Target, the bacterial UPF0045 protein CPE1503: MDTCNVSLQILPSVEDSRLYEVVDKVIEYIESTGVKFEVGPMETTMEGKIDDLLEIVKKSQEICIEEGAGRVISIVKIDYKKGGVTMDEKVGKYR

Starting binder, a nanobody: EVQLVESGGGVVQPGGSLRLSCAASGFTSDDVSDYWYRQAAGIERELIAAIFRSGFKYYVDSVKGRFTISRDNSENTMYLQMNSLRAEDTGLYYCARAEYSGGRNRGGVEFIWGQGTLVTVSS

Co-folded model of the target and the binder:
């Protein structure tokens, strides 16, 4: 499978005071997977094989539920190209 | 020199229990995440439990309710309590530690690995 980019904006329904706490736990899980990632102000973008990244999205939702969210909305963007895509080729020049 | 040393592996019958220990030395920071990975024959090393720098604990589905990760900062030691062991839990168990530096919004973290301790669950 070609390398793709997947972004995740995870929106758990929890008290406002707990929102960043729950999102930070999702980010800690993403870190543990070893995928290349970038945390932005609106979303986290990951890079890797599509099946691995979609599994991470699935587990991220489960983490939010376990943390007490009554509902989770996940906004996912997938950038796929034959031959692969990377985050560095898109944004490396701005760093 | 930073080092992680696992202990507590052994042979146990199905349904039995083991407690694994991971002693850390040489680390200068308490801002760390600790992990247990498992490698069974013919399978890639898999994360099974974590205790993150925030204190958040994560378990894969196959060990939830049976395994408990904990950390004793005064002893600089992490533990994995494994109960209700099954034959499929057989494998080489590694502890790992991630230290964080500034600029953690990008890339992976640098992991330090132990040498592994063998757990065999058999009749």
């Amino acid at each position: 499978m070609d390398t793709c980019n997947v972004s995740l904006q995870i929106l758990p329904s929890v008290e406002d005071s707990r929102l960043y706490e729950v999102v930070d736990k999702v980010i800690e899980y993403i870190e543990s997977t070893g995928v290349k990632f970038e945390v932005g102000p609106m979303e986290t973008t990951m890079e890797g094989k599509i099946d691995d990244l979609l599994e991470i999205v699935k587990k991220s939702q489960e983490i939010c539920i376990e943390e007490g969210a009554g509902r989770v909305i996940s906004i996912v963007k997938i950038d796929y190209k034959k031959g692969g895509v990377t985050m560095d080729e898109k944004v490396g020049k701005y760093r | 020199e930073v080092q992680l040393v696992e202990s507590g592996g052994g042979v146990v019958q199905p349904g039995g229990s083991l407690r694994l220990s991971c002693a850390a030395s040489g680390f200068t920071s308490d801002d760390v995440s600790d992990y247990w990975y498992r490698q069974a024959a013919g399978i890639e090393r898999e994360l099974i439990a974590a205790i993150f720098r925030s204190g958040f604990k994560y378990y894969v589905d196959s060990v939830k309710g049976r395994f408990t990760i904990s950390r004793d900062n005064s002893e600089n030691t992490m533990y994995l309590q494994m109960n209700s062991l099954r034959a499929e839990d057989t494998g080489l168990y590694y502890c790992a530690r991630a230290e964080y530096s500034g600029g953690r919004n990008r890339g992976g973290v640098e992991f330090i690995w132990g040498q592994g301790t063998l757990v065999t669950v058999s009749s």

Numbering is sequential along each chain and follows no antibody scheme. All structures and binding outcomes here are computational estimates, and none has been measured.

The site on the target has a helical face, including K25, E28, Y29, E31, S32, I63 and E67, and a strand running from F37 to V39. In the starting model, the binder's CDR2 lays F52, F56 and Y58 on the helices and hydrogen-bonds to target E28 through S54. In CDR3, Y100 bonds to target E31, while N105 and G107 pair backbone to backbone with target V39 and F37.

## Mutant 1: F56W

Predicted binding to the target improves after F56W. The old phenylalanine in CDR2 rests against target K25, I63 and E67; tryptophan keeps the first two and trades E67 for E28. Elsewhere, binder Y58 reaches target K59 and binder F111 reaches target G34. The larger ring plausibly covers more of the surface between the helices. This mutant becomes the running best.

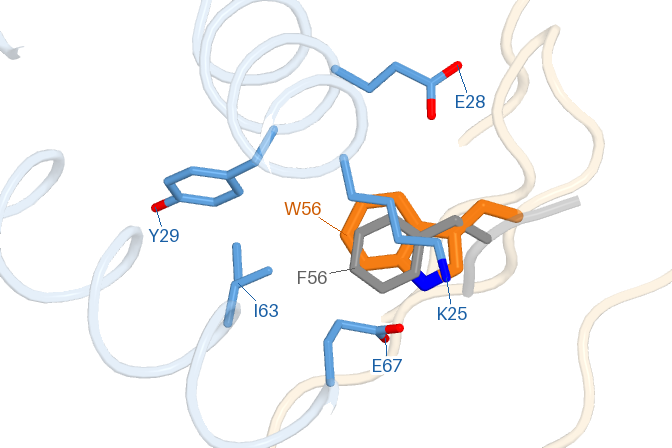
F56W with target K25, E28, Y29, I63 and E67, showing the old side chain in gray, the new one in orange and target residues in blue. The close-ups each come from a single predicted structure, whose polar contacts are dashed; the discussion ignores those that don't recur across predictions.

## Mutant 2: G103D

The G103D mutant's computed affinity is higher than that of the running best. Neither residue at this CDR3 position has a lasting contact with the target, and binder Y58 loses its contact with target K59, so the contacts do not explain the gain. Replacing a flexible glycine may steady the loop. G103D is carried forward.

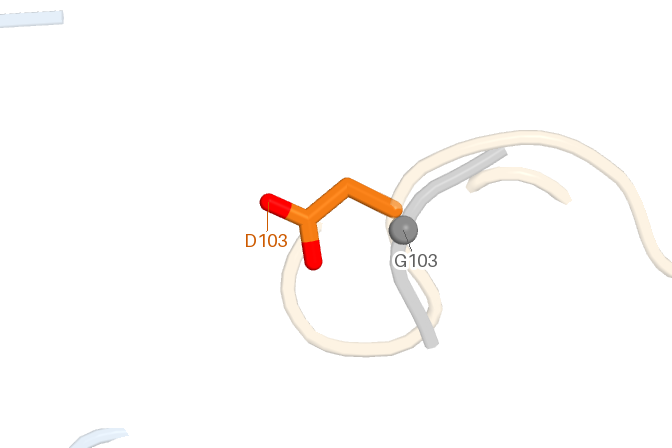
G103D, with no target residue near enough to be drawn.

## Mutant 3: W56L and G107L

Together, W56L and G107L are predicted to hurt binding severely. Beforehand, binder W56 covers target K25, E28 and I63, and binder G107 pairs with the backbone of target F37. The mutant cannot be placed reliably on the target, so its contacts are unknown. Both halves of the interface are altered at once, and this mutant cannot apportion the loss. Neither substitution is kept.

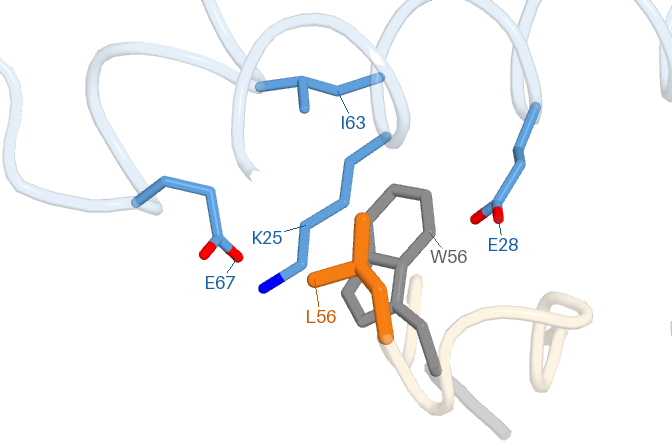
W56L with target K25, E28, I63 and E67.

## Mutant 4: Y100F

The modelled effect of Y100F on binding is about null. Binder Y100 both leans on target E31 and hydrogen-bonds to it. Phenylalanine lacks the hydroxyl and keeps only the ring contact, which suggests that the hydrogen bond adds little. The running best retains tyrosine.

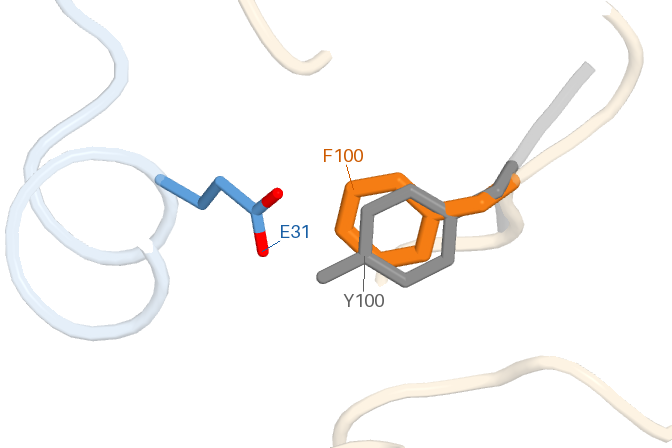
Y100F beside target E31.

## Mutant 5: S54K

Built from the running best, the S54K mutant is predicted to be the weaker binder. Binder S54 holds target E28 with two hydrogen bonds, one through its backbone, whereas lysine makes no persistent contact. Binder F52 also loses target Y29, although binder V109 gains target E31. The opposite charge yields no salt bridge, perhaps because lysine is too long for so close an approach. Serine stays.

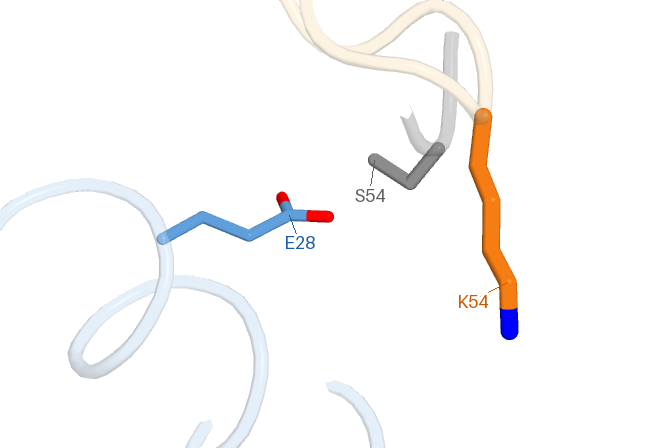
S54K beside target E28.

## Mutant 6: S54Y

After S54Y, computed binding to the target is reduced. Both hydrogen bonds to target E28 give way to a glancing contact, and binder F111 comes away from target S32. Tyrosine has a hydroxyl too, but presumably carries it too far from the backbone to stand in for serine. The substitution is dropped.

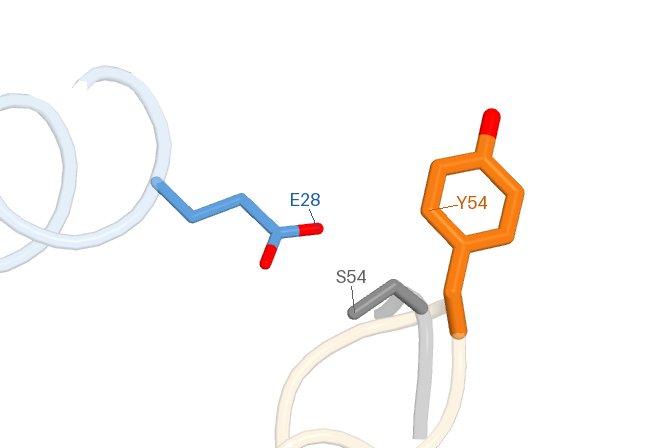
S54Y beside target E28.

## Mutant 7: Y100F and G108R

With Y100F and G108R, predicted affinity is higher than that of the running best. Binder G108 has no stable contact, but arginine hydrogen-bonds to the backbone of target G34 and lies along target K36. Binder F100 keeps its ring on target E31 without the hydrogen bond, and binder V109 joins it there. Since Y100F alone is about neutral on the same background, the gain probably comes from arginine reaching the target loop. Both substitutions are carried forward.

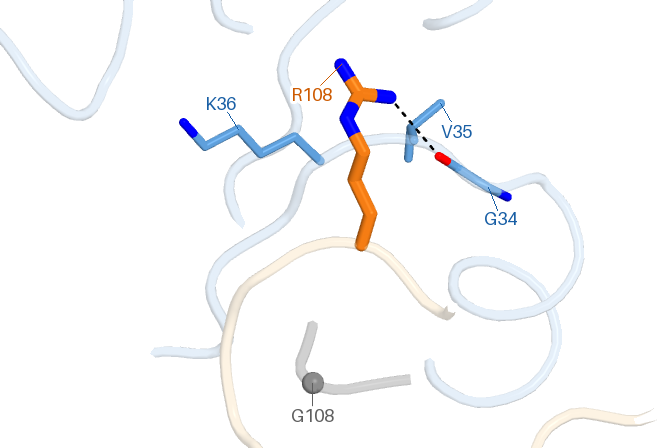
G108R with target G34, V35 and K36, the old binder laid onto the new pose.

## Mutant 8: S54T

The S54T change is expected to hurt binding. Threonine still hydrogen-bonds to target E28 and presses against it, but the bond from the binder's backbone is gone. One added methyl group seems enough to disturb the geometry that allows both bonds. The running best is unchanged.

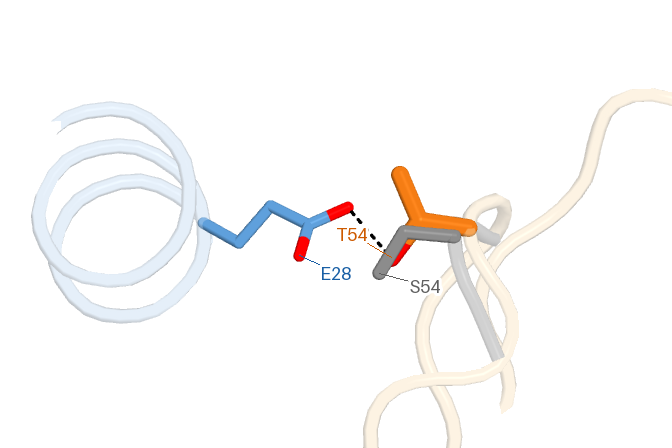
S54T beside target E28.

## Mutant 9: G107L

The predicted effect of G107L is strongly unfavorable. Leucine loses the backbone pairing with target F37 and finds no lasting contact in its place. The loss spreads along CDR3: binder N105 gives up both bonds to target V39, and binder R106 leaves target E38. The loop likely needs glycine to lie this close to the strand. This substitution could by itself account for the drop in mutant 3, leaving the effect of W56L unresolved. Glycine stays.

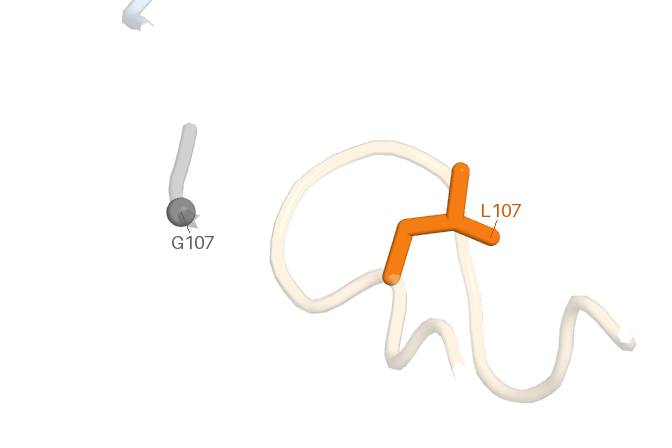
G107L, the old binder laid onto the new pose, with no target residue near enough to be drawn.

## Mutant 10: F52N and Y58M

Made from the running best, the mutant with F52N and Y58M is modelled as a far weaker binder. Binder F52 normally sits on target E28, Y29 and S32, and binder Y58 on target Y29 and I63. No dependable bound arrangement emerges for the mutant. Removing two aromatic rings probably strips much of the cover from the helices, though their shares cannot be separated. Both substitutions are discarded.

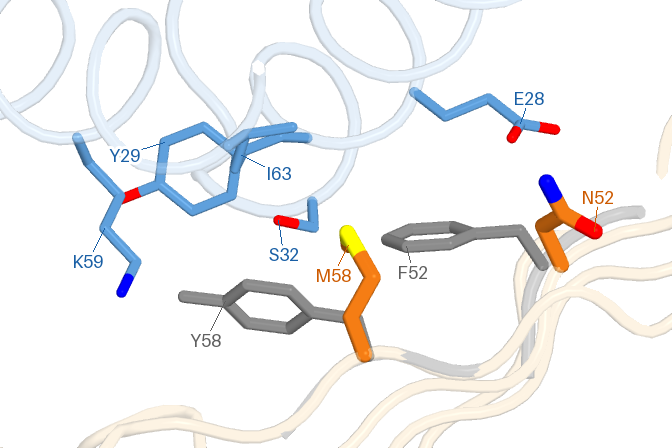
F52N and Y58M laid onto the earlier design's pose, with target E28, Y29, S32, K59 and I63.

## Mutant 11: G107V and R108I

Predicted binding is reduced after G107V and R108I. Valine touches target F37 but does not make glycine's backbone bond, and isoleucine loses arginine's hold on target G34 and K36. Binder N105 also loses its side-chain bond to target V39. Either substitution could be responsible, as each gives up a hydrogen bond to the target's backbone. Neither is kept.

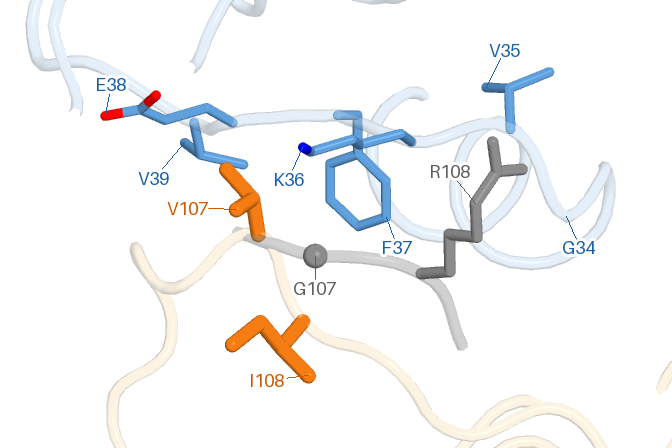
G107V and R108I with target G34 through V39.

## Mutant 12: N105Y

The N105Y mutant's computed affinity is about the same as that of the running best. Tyrosine preserves the backbone pairing with target V39 and loses only the bond made by the asparagine side chain. The main chain therefore appears to matter most at this CDR3 position. The running best retains asparagine.

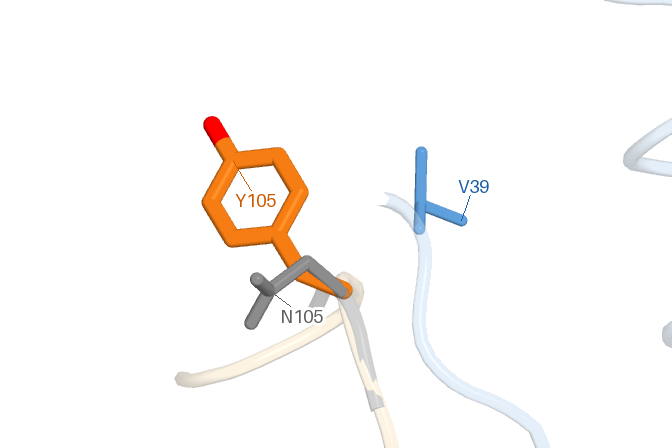
N105Y beside target V39.

## Mutant 13: F52V

The F52V change is predicted to hurt binding greatly. Binder F52 spans target E28, Y29 and S32, and with valine there is no trustworthy model of the complex. Valine is hydrophobic but short and branched, so the reach and flat face of the ring seem to be what count. Loss of this ring may also be enough to explain mutant 10. Phenylalanine stays.

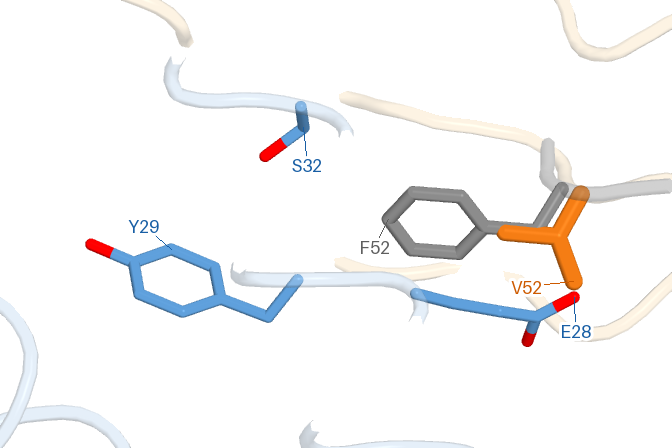
F52V laid onto the earlier design's pose, with target E28, Y29 and S32.

## Mutant 14: K57I

The computed effect of K57I on binding is favorable. Neither side chain at this CDR2 position engages the target consistently, and neighboring binder Y58 loses its contact with target I63, so the contacts offer no explanation. One possibility is that a β-branched residue steadies the binder's backbone next to W56. K57I joins the running best.

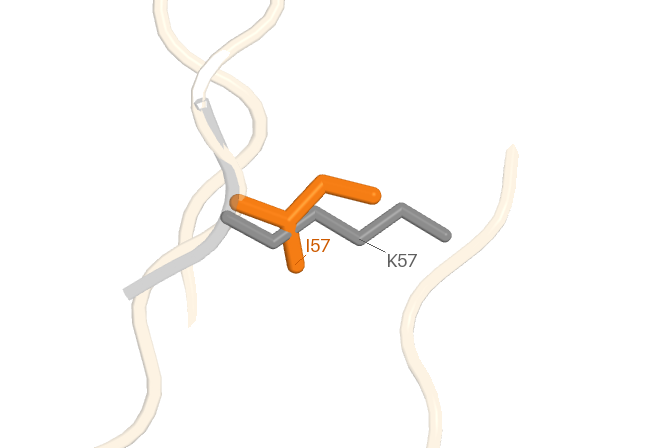
K57I, with no target residue near enough to be drawn.

## Mutant 15: S54P

The S54P mutant, built from the running best, is predicted to be much the weaker binder. Its position on the target is too uncertain for contacts to be read. Proline has neither a hydroxyl nor a backbone NH to offer target E28, and its ring may also distort CDR2. The substitution is dropped.

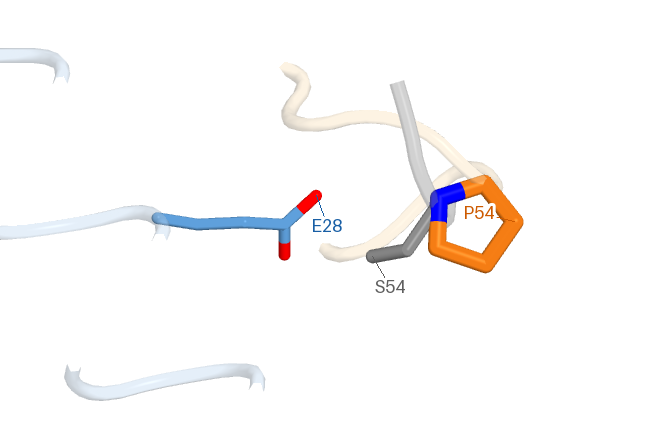
S54P laid onto the earlier design's pose, with target E28.

## Mutant 16: W56D and R106D

After W56D and R106D, modelled binding falls sharply. In the running best, binder W56 covers target K25, E28 and I63, while binder R106 lies against target E38 and R95 despite sharing the latter's charge. The mutant yields no reliable complex. Aspartate at 106 might ease the repulsion from target R95, but both new carboxylates would sit near target glutamates, and the large ring at 56 is lost. The two effects are not separated, and neither substitution is kept.

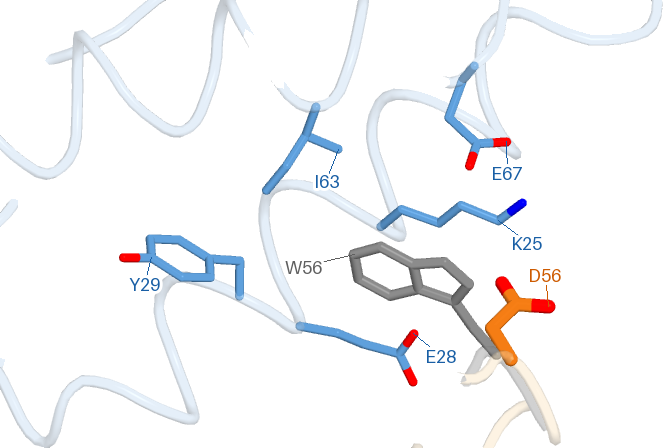
W56D laid onto the earlier design's pose, with target K25, E28, Y29, I63 and E67.

## The overall best and what the predictions favor

The best design is mutant 14, which carries F56W, K57I, Y100F, G103D and G108R. It is predicted to bind far better than the start, and its interface is modelled with confidence.

Final sequence: EVQLVESGGGVVQPGGSLRLSCAASGFTSDDVSDYWYRQAAGIERELIAAIFRSGWIYYVDSVKGRFTISRDNSENTMYLQMNSLRAEDTGLYYCARAEFSGDRNRGRVEFIWGQGTLVTVSS

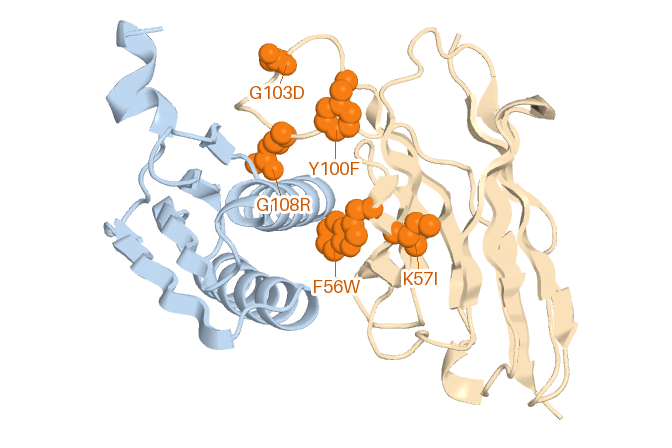
The whole final complex, with the target in pale blue, the binder in pale orange and the side chains that differ from the start as orange spheres.

Against the target's helices, the predictions favor large aromatic side chains in CDR2: phenylalanine at binder position 52 and tryptophan at 56. Between them they favor serine at 54, the only residue tried there that shows both hydrogen bonds to target E28.

Along the target's strand, they favor a CDR3 that pairs backbone to backbone with F37 and V39, with glycine at binder position 107 and arginine at 108 to reach target G34 and K36. Binder position 100 accepts tyrosine or phenylalanine, and 105 accepts asparagine or tyrosine. Binder D103 and I57 are also preferred, though neither has a steady contact with the target.

The predictions argue against shrinking the ring at binder position 52, placing a larger residue or proline at 54, and adding bulk at 107. Replacing W56 or R108 also looks risky, although that evidence comes only from paired substitutions.